Designing a nanobody against UPF0434 protein NCAST_36_00620

How does a binder cover greasy side chains while satisfying the polar backbone between them? That was the problem at this site on UPF0434 protein NCAST_36_00620, from Mycobacteriales, where a helix and nearby loops presented leucines, prolines, glycines and a few charges.

The target sequence was: MAHESTIDATLLGLLACPQDKGPLQLVRTEADASVLYNPRLRRAYPIDNGIPVLLVDEARDVGEAEHEFFTAQS

The starting nanobody was: QVQLQESGGGLVQPGGSLRLSCAASGFASSNVQDSWVRQAPGEGREWVSSISDDGNKIYYADSVKGRFTIARDNVKNTLYLLMDSLKSDDTAVYYCARYEMIIVDVSWGQGTQVTVSS

Predicted complex (target, then binder):
């Protein structure tokens, strides 16, 4: 909570993907950054200083290997 | 800015039922996700349930699944939580929250107390 941008389970339950309105997963990238991930559309949303950036234009596409890395964290 | 006001809390015996309401004012009920969150004395907040703006995506915490039902009325811009089979560990202040996707912001109500006591 202190230095790393984290979203607790309560806040995660409040949020939804702006594209499909479905649930998001909180996952870590290989660079040890936290992102909010939509595994259905394979879109990752950045978290900027603890604030979710849930805007379609700010998301990035996630490839197959990174998708497997993200989904293994659940 | 949306304003949320909960109501329907009270004292109930174990096994009882309550219906909570959350009236929203100010903004339309599209591009939102509405949720119930509770906070028991001395504990952190616990997410309880969420519902999408069209009502088609509904989620529950495992602790309430099968006992609680979330619903919305988009005409009245009102969120409900139907609580059945209440247990003492359901005692908490219940808050509604609205996540507005366009502005990426969460608004909270002031809470309504639910007490389940013999």
């Amino acid at each position: 909570m202190a230095h790393e941008s984290t979203i607790d389970a309560t806040l995660l339950g409040l949020l939804a993907c702006p594209q499909d309105k479905g649930p998001l997963q909180l996952v870590r990238t290989e660079a040890d950054a936290s992102v909010l991930y939509n595994p259905r559309l394979r879109r990752a949303y950045p978290i900027d200083n603890g604030i979710p950036v849930l805007l379609v234009d700010e998301a990035r596409d996630v490839g197959e290997a990174e998708h497997e890395f993200f989904t293994a964290q659940s | 800015q949306v304003q949320l006001q909960e109501s329907g809390g009270g004292l109930v015996q174990p096994g009882g039922s309550l219906r909570l309401s959350c009236a929203a004012s100010g903004f339309a009920s599209s591009n939102v996700q509405d949720s119930w969150v509770r906070q028991a004395p001395g504990e952190g907040r616990e997410w309880v349930s969420s519902i999408s703006d069209d009502g088609n995506k509904i989620y529950y915490a495992d602790s309430v699944k099968g006992r609680f039902t979330i619903a919305r009325d988009n005409v009245k811009n009102t969120l409900y939580l139907l609580m059945d089979s209440l247990k003492s560990d359901d005692t908490a202040v219940y808050y509604c929250a609205r996540y507005e996707m366009i502005i990426v912001d969460v608004s909270w109500g002031q809470g309504t107390q639910v007490t389940v006591s013999s």

Numbering ran sequentially along each chain, without an antibody scheme. All structures were computed, and computation rather than experiment decided whether a swap strengthened, weakened or maintained binding. Each variant was made from and compared with the reference, the best design up to that point.

1. N31Q, in CDR1, made the nanobody far less likely to bind, by the model. Its Asn31 had only grazed target Lys21, yet with glutamine, one methylene longer, no reliable complex emerged. So faint a contact did not explain the loss, and the starting design remained the reference.

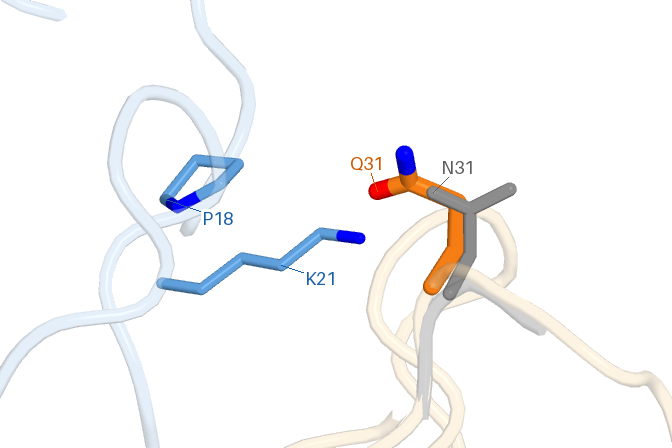
N31Q overlaid on the reference pose near target Pro18 and Lys21, with the old side chain gray, the new one orange and target residues blue. These views use one predicted model apiece and draw its polar contacts as dashes; the text goes by what most predictions agree on, which may be fewer bonds.

2. Y59L, in CDR2, left the modelled likelihood of binding about the same. Leucine rested against target Pro23 as tyrosine had, suggesting that this contact needed no aromatic ring. Elsewhere, binder Val104 lost its packing against target Leu55. The swap was not kept.

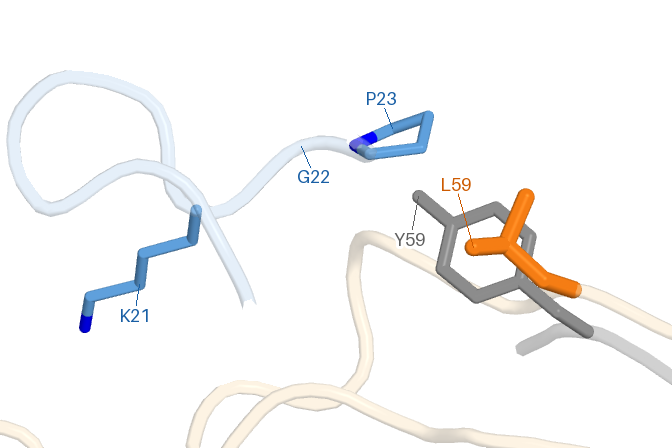
Y59L beside target Lys21, Gly22 and Pro23.

3. With S35R, in CDR1, the model found binding much less likely. Binder Ser35 had brushed Gly13 and Leu14 on the target helix, whereas the arginine variant could not be placed with confidence. A long, charged side chain probably had too little room there, and serine stayed.

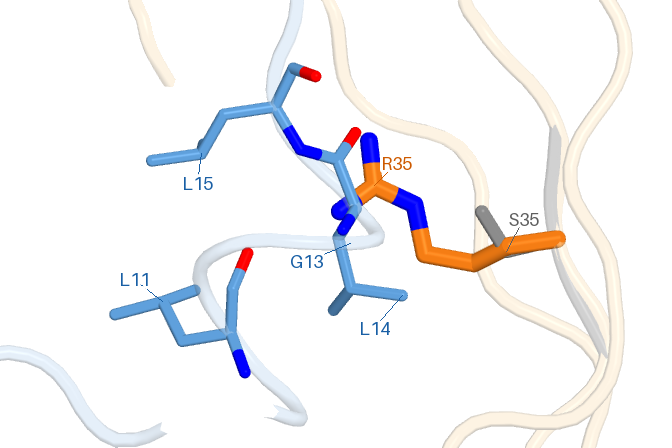
S35R overlaid on the reference pose, with target Leu11, Gly13, Leu14 and Leu15.

4. Y59Q gave a variant that was more likely to bind, by the model. Gln59 still lay against target Pro23, and binder Val104 again lost its packing against target Leu55. Leucine had produced the same contact changes, so they did not explain the gain. Perhaps a flexible, polar amide suited this loop better. This variant became the reference.

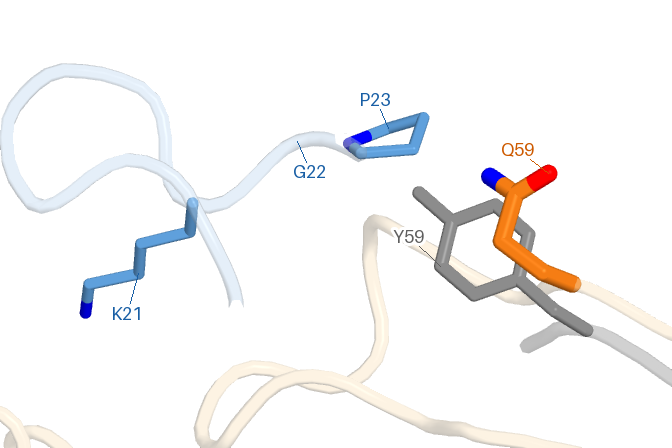
Y59Q beside target Lys21, Gly22 and Pro23.

5. S50V, in CDR2, sharply lowered the predicted chance of binding. The binder's serine had hydrogen-bonded to the backbone of target Gly13, and the valine variant had no dependable pose. Valine lacked the hydroxyl and added branched bulk, either of which could have disrupted that close approach. Ser50 was retained.

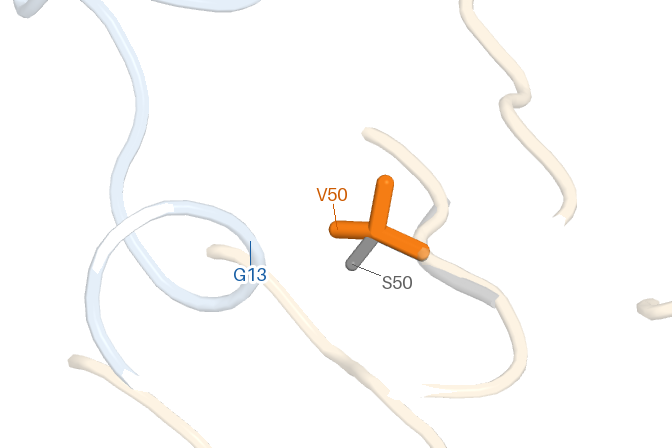
S50V overlaid on the reference pose at target Gly13.

6. After S52D, also in CDR2, binding was far less likely in the model. Binder Ser52 had made glancing contact with target Lys21. Aspartate might in principle have paired with that lysine, but no convincing complex formed. Extra bulk, or a second negative charge beside binder Asp53, may have been responsible. The reference stood.

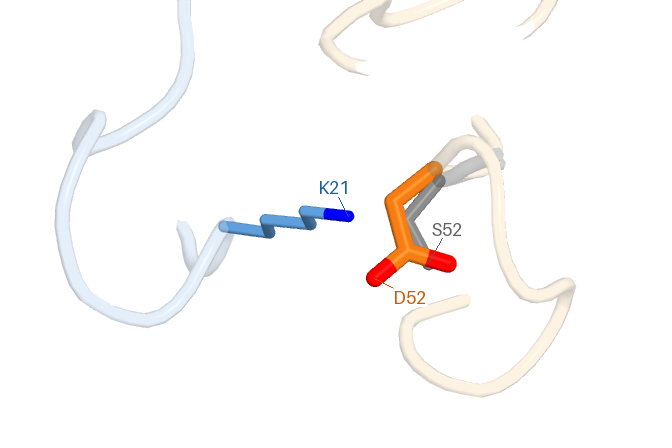
S52D overlaid on the reference pose at target Lys21.

7. The model rated V104A, in CDR3, less likely to bind. Valine had lightly touched target Pro52, Leu54 and Leu55, while alanine held no steady contact, and binder Met101 also stopped packing against target Lys21. Even loose coverage of that hydrophobic patch seemed useful, and Val104 stayed.

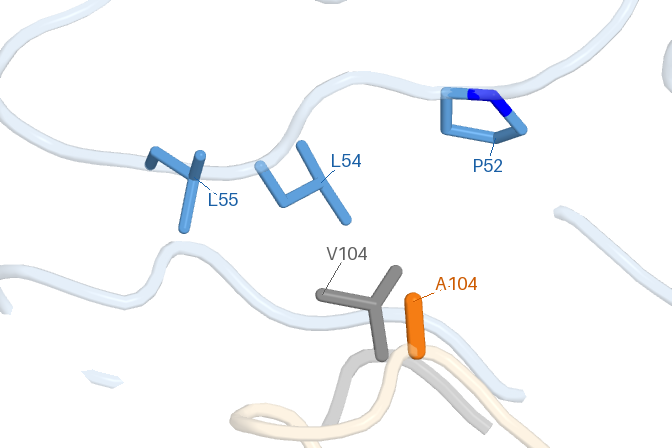
V104A facing target Pro52, Leu54 and Leu55.

8. Q33Y, in CDR1, left the nanobody much less likely to bind, by the model. Gln33 had hydrogen-bonded to the backbone of target Gly13, Leu14 and Leu15 and leaned on Ala16. With tyrosine, the binder's placement became uncertain. A rigid ring presumably could not reproduce the amide's bonds where the helix ended, and the swap was dropped.

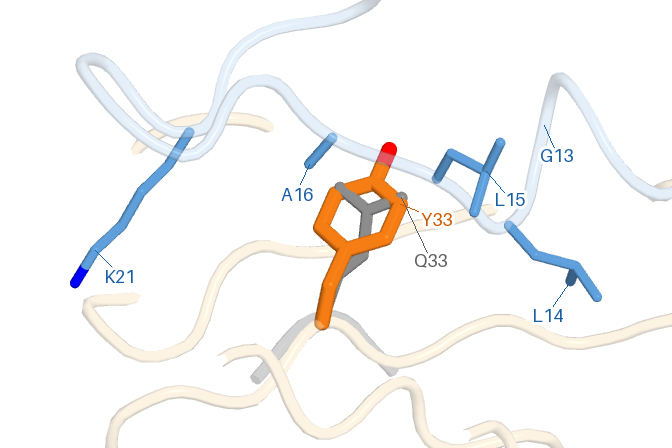
Q33Y overlaid on the reference pose, with target Gly13 through Ala16 and Lys21.

9. For Y99L, in CDR3, the computed likelihood of binding fell steeply. Binder Tyr99 had packed against target Leu15 and Leu54, but the leucine variant found no trustworthy arrangement. Hydrophobicity alone apparently could not replace the ring's reach and shape, so the reference was unchanged.

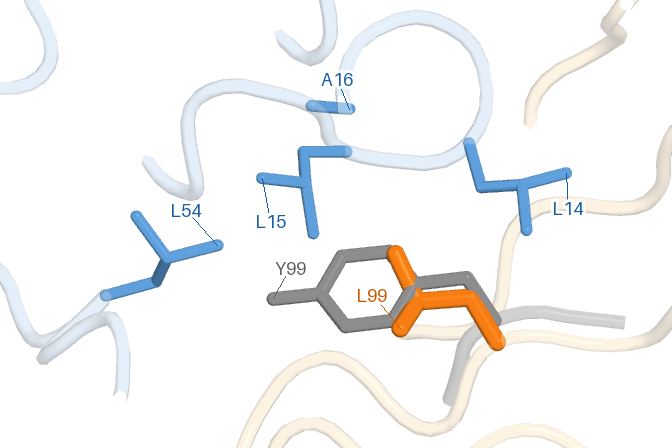
Y99L among target Leu14, Leu15, Ala16 and Leu54.

10. S35R, now on the reference carrying Gln59, was again far less likely to bind, by the model. Serine's slight contacts with target Gly13 and Leu14 gave way to an unresolved pose. The change in CDR2 had evidently not relieved the presumed crowding, and arginine was discarded.

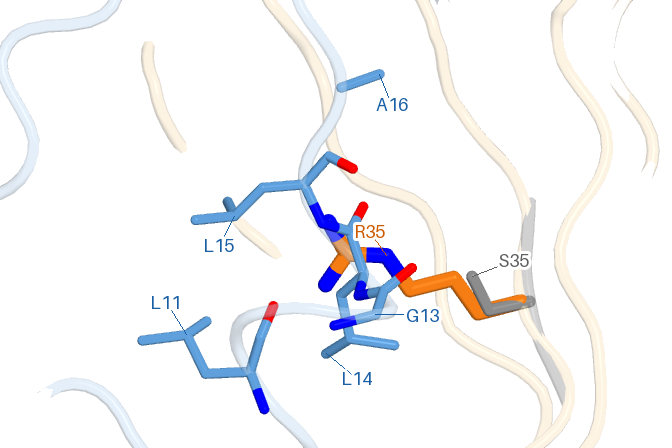
S35R overlaid on the reference pose, with target Leu11 and Gly13 through Ala16.

11. M101Q, in CDR3, reduced the modelled chance of binding. Methionine had lain against target Lys21, whereas glutamine merely skimmed target Pro18. The hydrocarbon stretch of the lysine plausibly favored a nonpolar neighbor over an amide of similar length. Met101 remained.

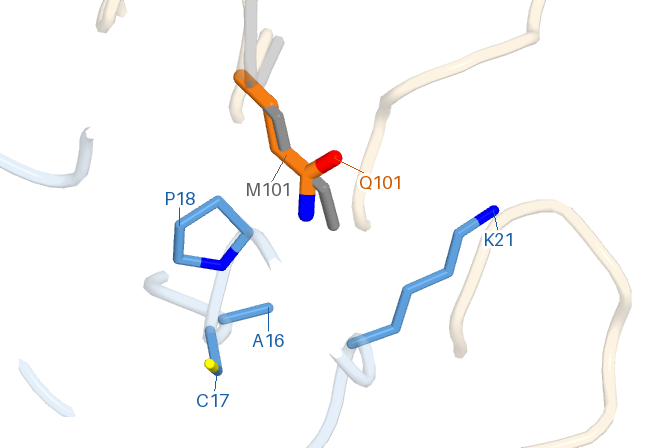
M101Q near target Ala16, Cys17, Pro18 and Lys21.

12. With S52L, in CDR2, the variant was predicted to be much less likely to bind. Serine's light touch on target Lys21 gave way to a complex that could not be reliably modelled. Both an acidic and a greasy replacement had now fared badly, pointing to a need for small size or the hydroxyl itself. Serine was kept.

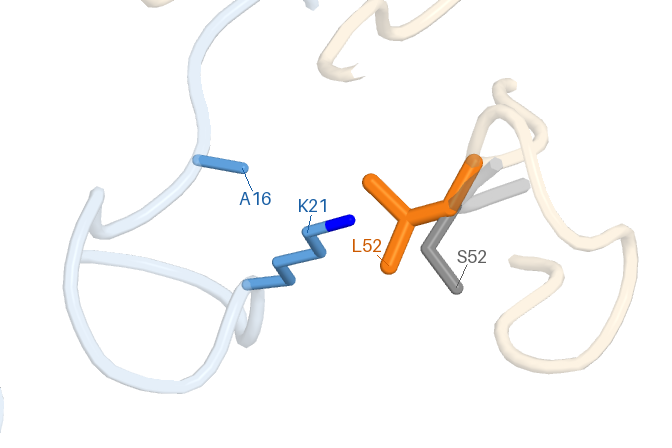
S52L near target Ala16 and Lys21.

13. K57Y, in CDR2, made binding more likely, by the model. The binder's lysine had packed against target Lys21 and Gly22. Tyrosine kept both contacts and reached Pro23 and Arg40, while binder Tyr99 gained contact with target Ala16. The broad ring probably covered this loop better, and removing a positive charge near Lys21 and Arg40 may have helped. This variant, carrying Tyr57 and Gln59, became the reference.

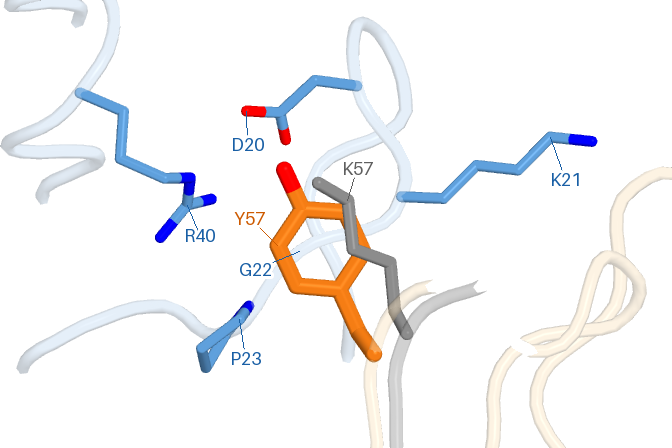
K57Y with target Asp20, Lys21, Gly22, Pro23 and Arg40.

14. Y99I, in CDR3, came out of the model less likely to bind. Tyrosine had rested on target Leu15 and Ala16, but isoleucine only grazed Leu14 and Leu15. Binder Met101 traded target Lys21 for Ala16, and binder Val104 settled against target Pro52 and Leu54, without making up the loss. As with leucine, an aliphatic side chain seemed a poor substitute, and Tyr99 stayed.

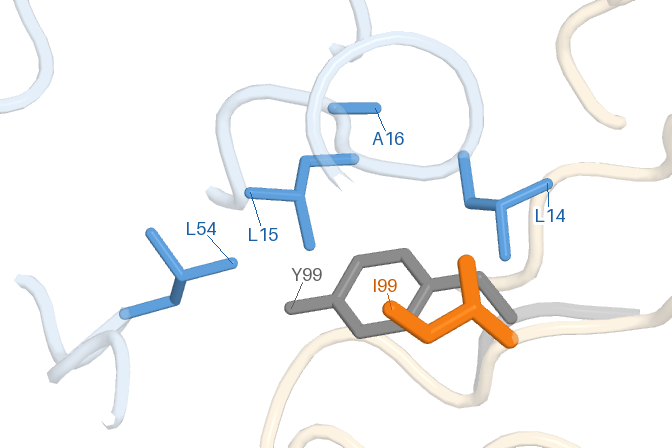
Y99I among target Leu14, Leu15, Ala16 and Leu54.

15. Q59Y, restoring the original CDR2 residue, made predicted binding far less likely. Either side chain packed against target Pro23, although binder Tyr99 lost its contact with target Ala16. These small differences hardly explained so large a drop. Tyrosines at both 57 and 59 may have crowded each other. Gln59 was retained.

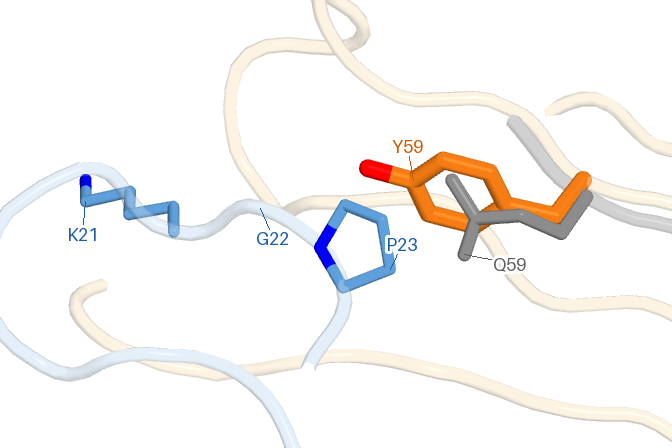
Q59Y beside target Lys21, Gly22 and Pro23.

16. D105E, in CDR3, was about as likely to bind as the reference, by the model. Neither acid made lasting contact with the target, which probably explained why lengthening the side chain at constant charge mattered little. The swap was not carried forward.

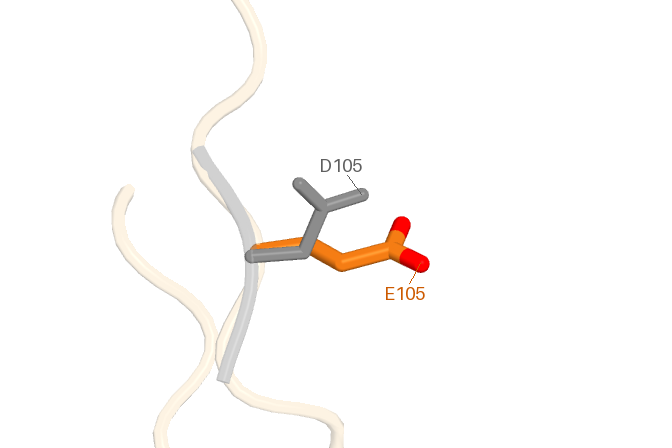
D105E, with no target residue close enough to be drawn.

The best design overall was variant 13, combining Y59Q and K57Y. By the model, it was far more likely to bind than the starting nanobody, and its interface was confidently predicted.

Its sequence was: QVQLQESGGGLVQPGGSLRLSCAASGFASSNVQDSWVRQAPGEGREWVSSISDDGNYIQYADSVKGRFTIARDNVKNTLYLLMDSLKSDDTAVYYCARYEMIIVDVSWGQGTQVTVSS

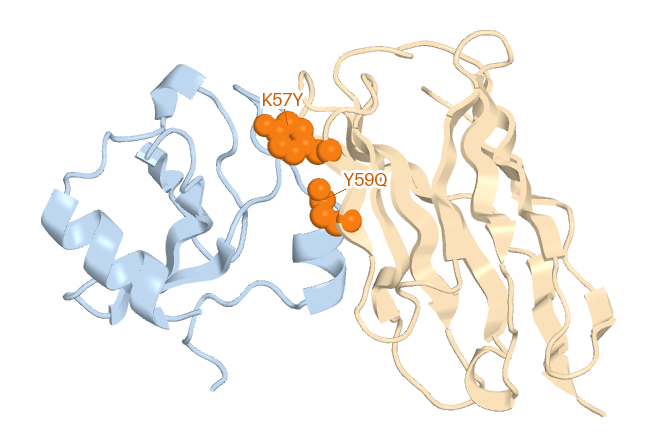
The final complex, with the target pale blue, the binder pale orange and the side chains changed by K57Y and Y59Q as orange spheres.

So what did this target want? Around its helix, the predictions favored backbone hydrogen bonds from binder Gln33 and Ser50. Framework residues Val37, Arg45, Trp47 and Trp108, along with CDR3 Val106, also met the helix, though none was varied. Against the target's nonpolar surface, the model preferred aromatic Tyr99 and the hydrophobic bulk of Val104. Around target Lys21 and Pro23, it favored a binder with aromatic Tyr57, polar Gln59 and nonpolar Met101, beside an untested salt bridge from Asp53.

The predictions argued against enlarging binder Asn31, Ser35 or Ser52, replacing the hydrogen-bonding side chains at 33 and 50, putting aliphatic residues at 99, making 101 polar, shrinking 104, or restoring Tyr59 alongside Tyr57.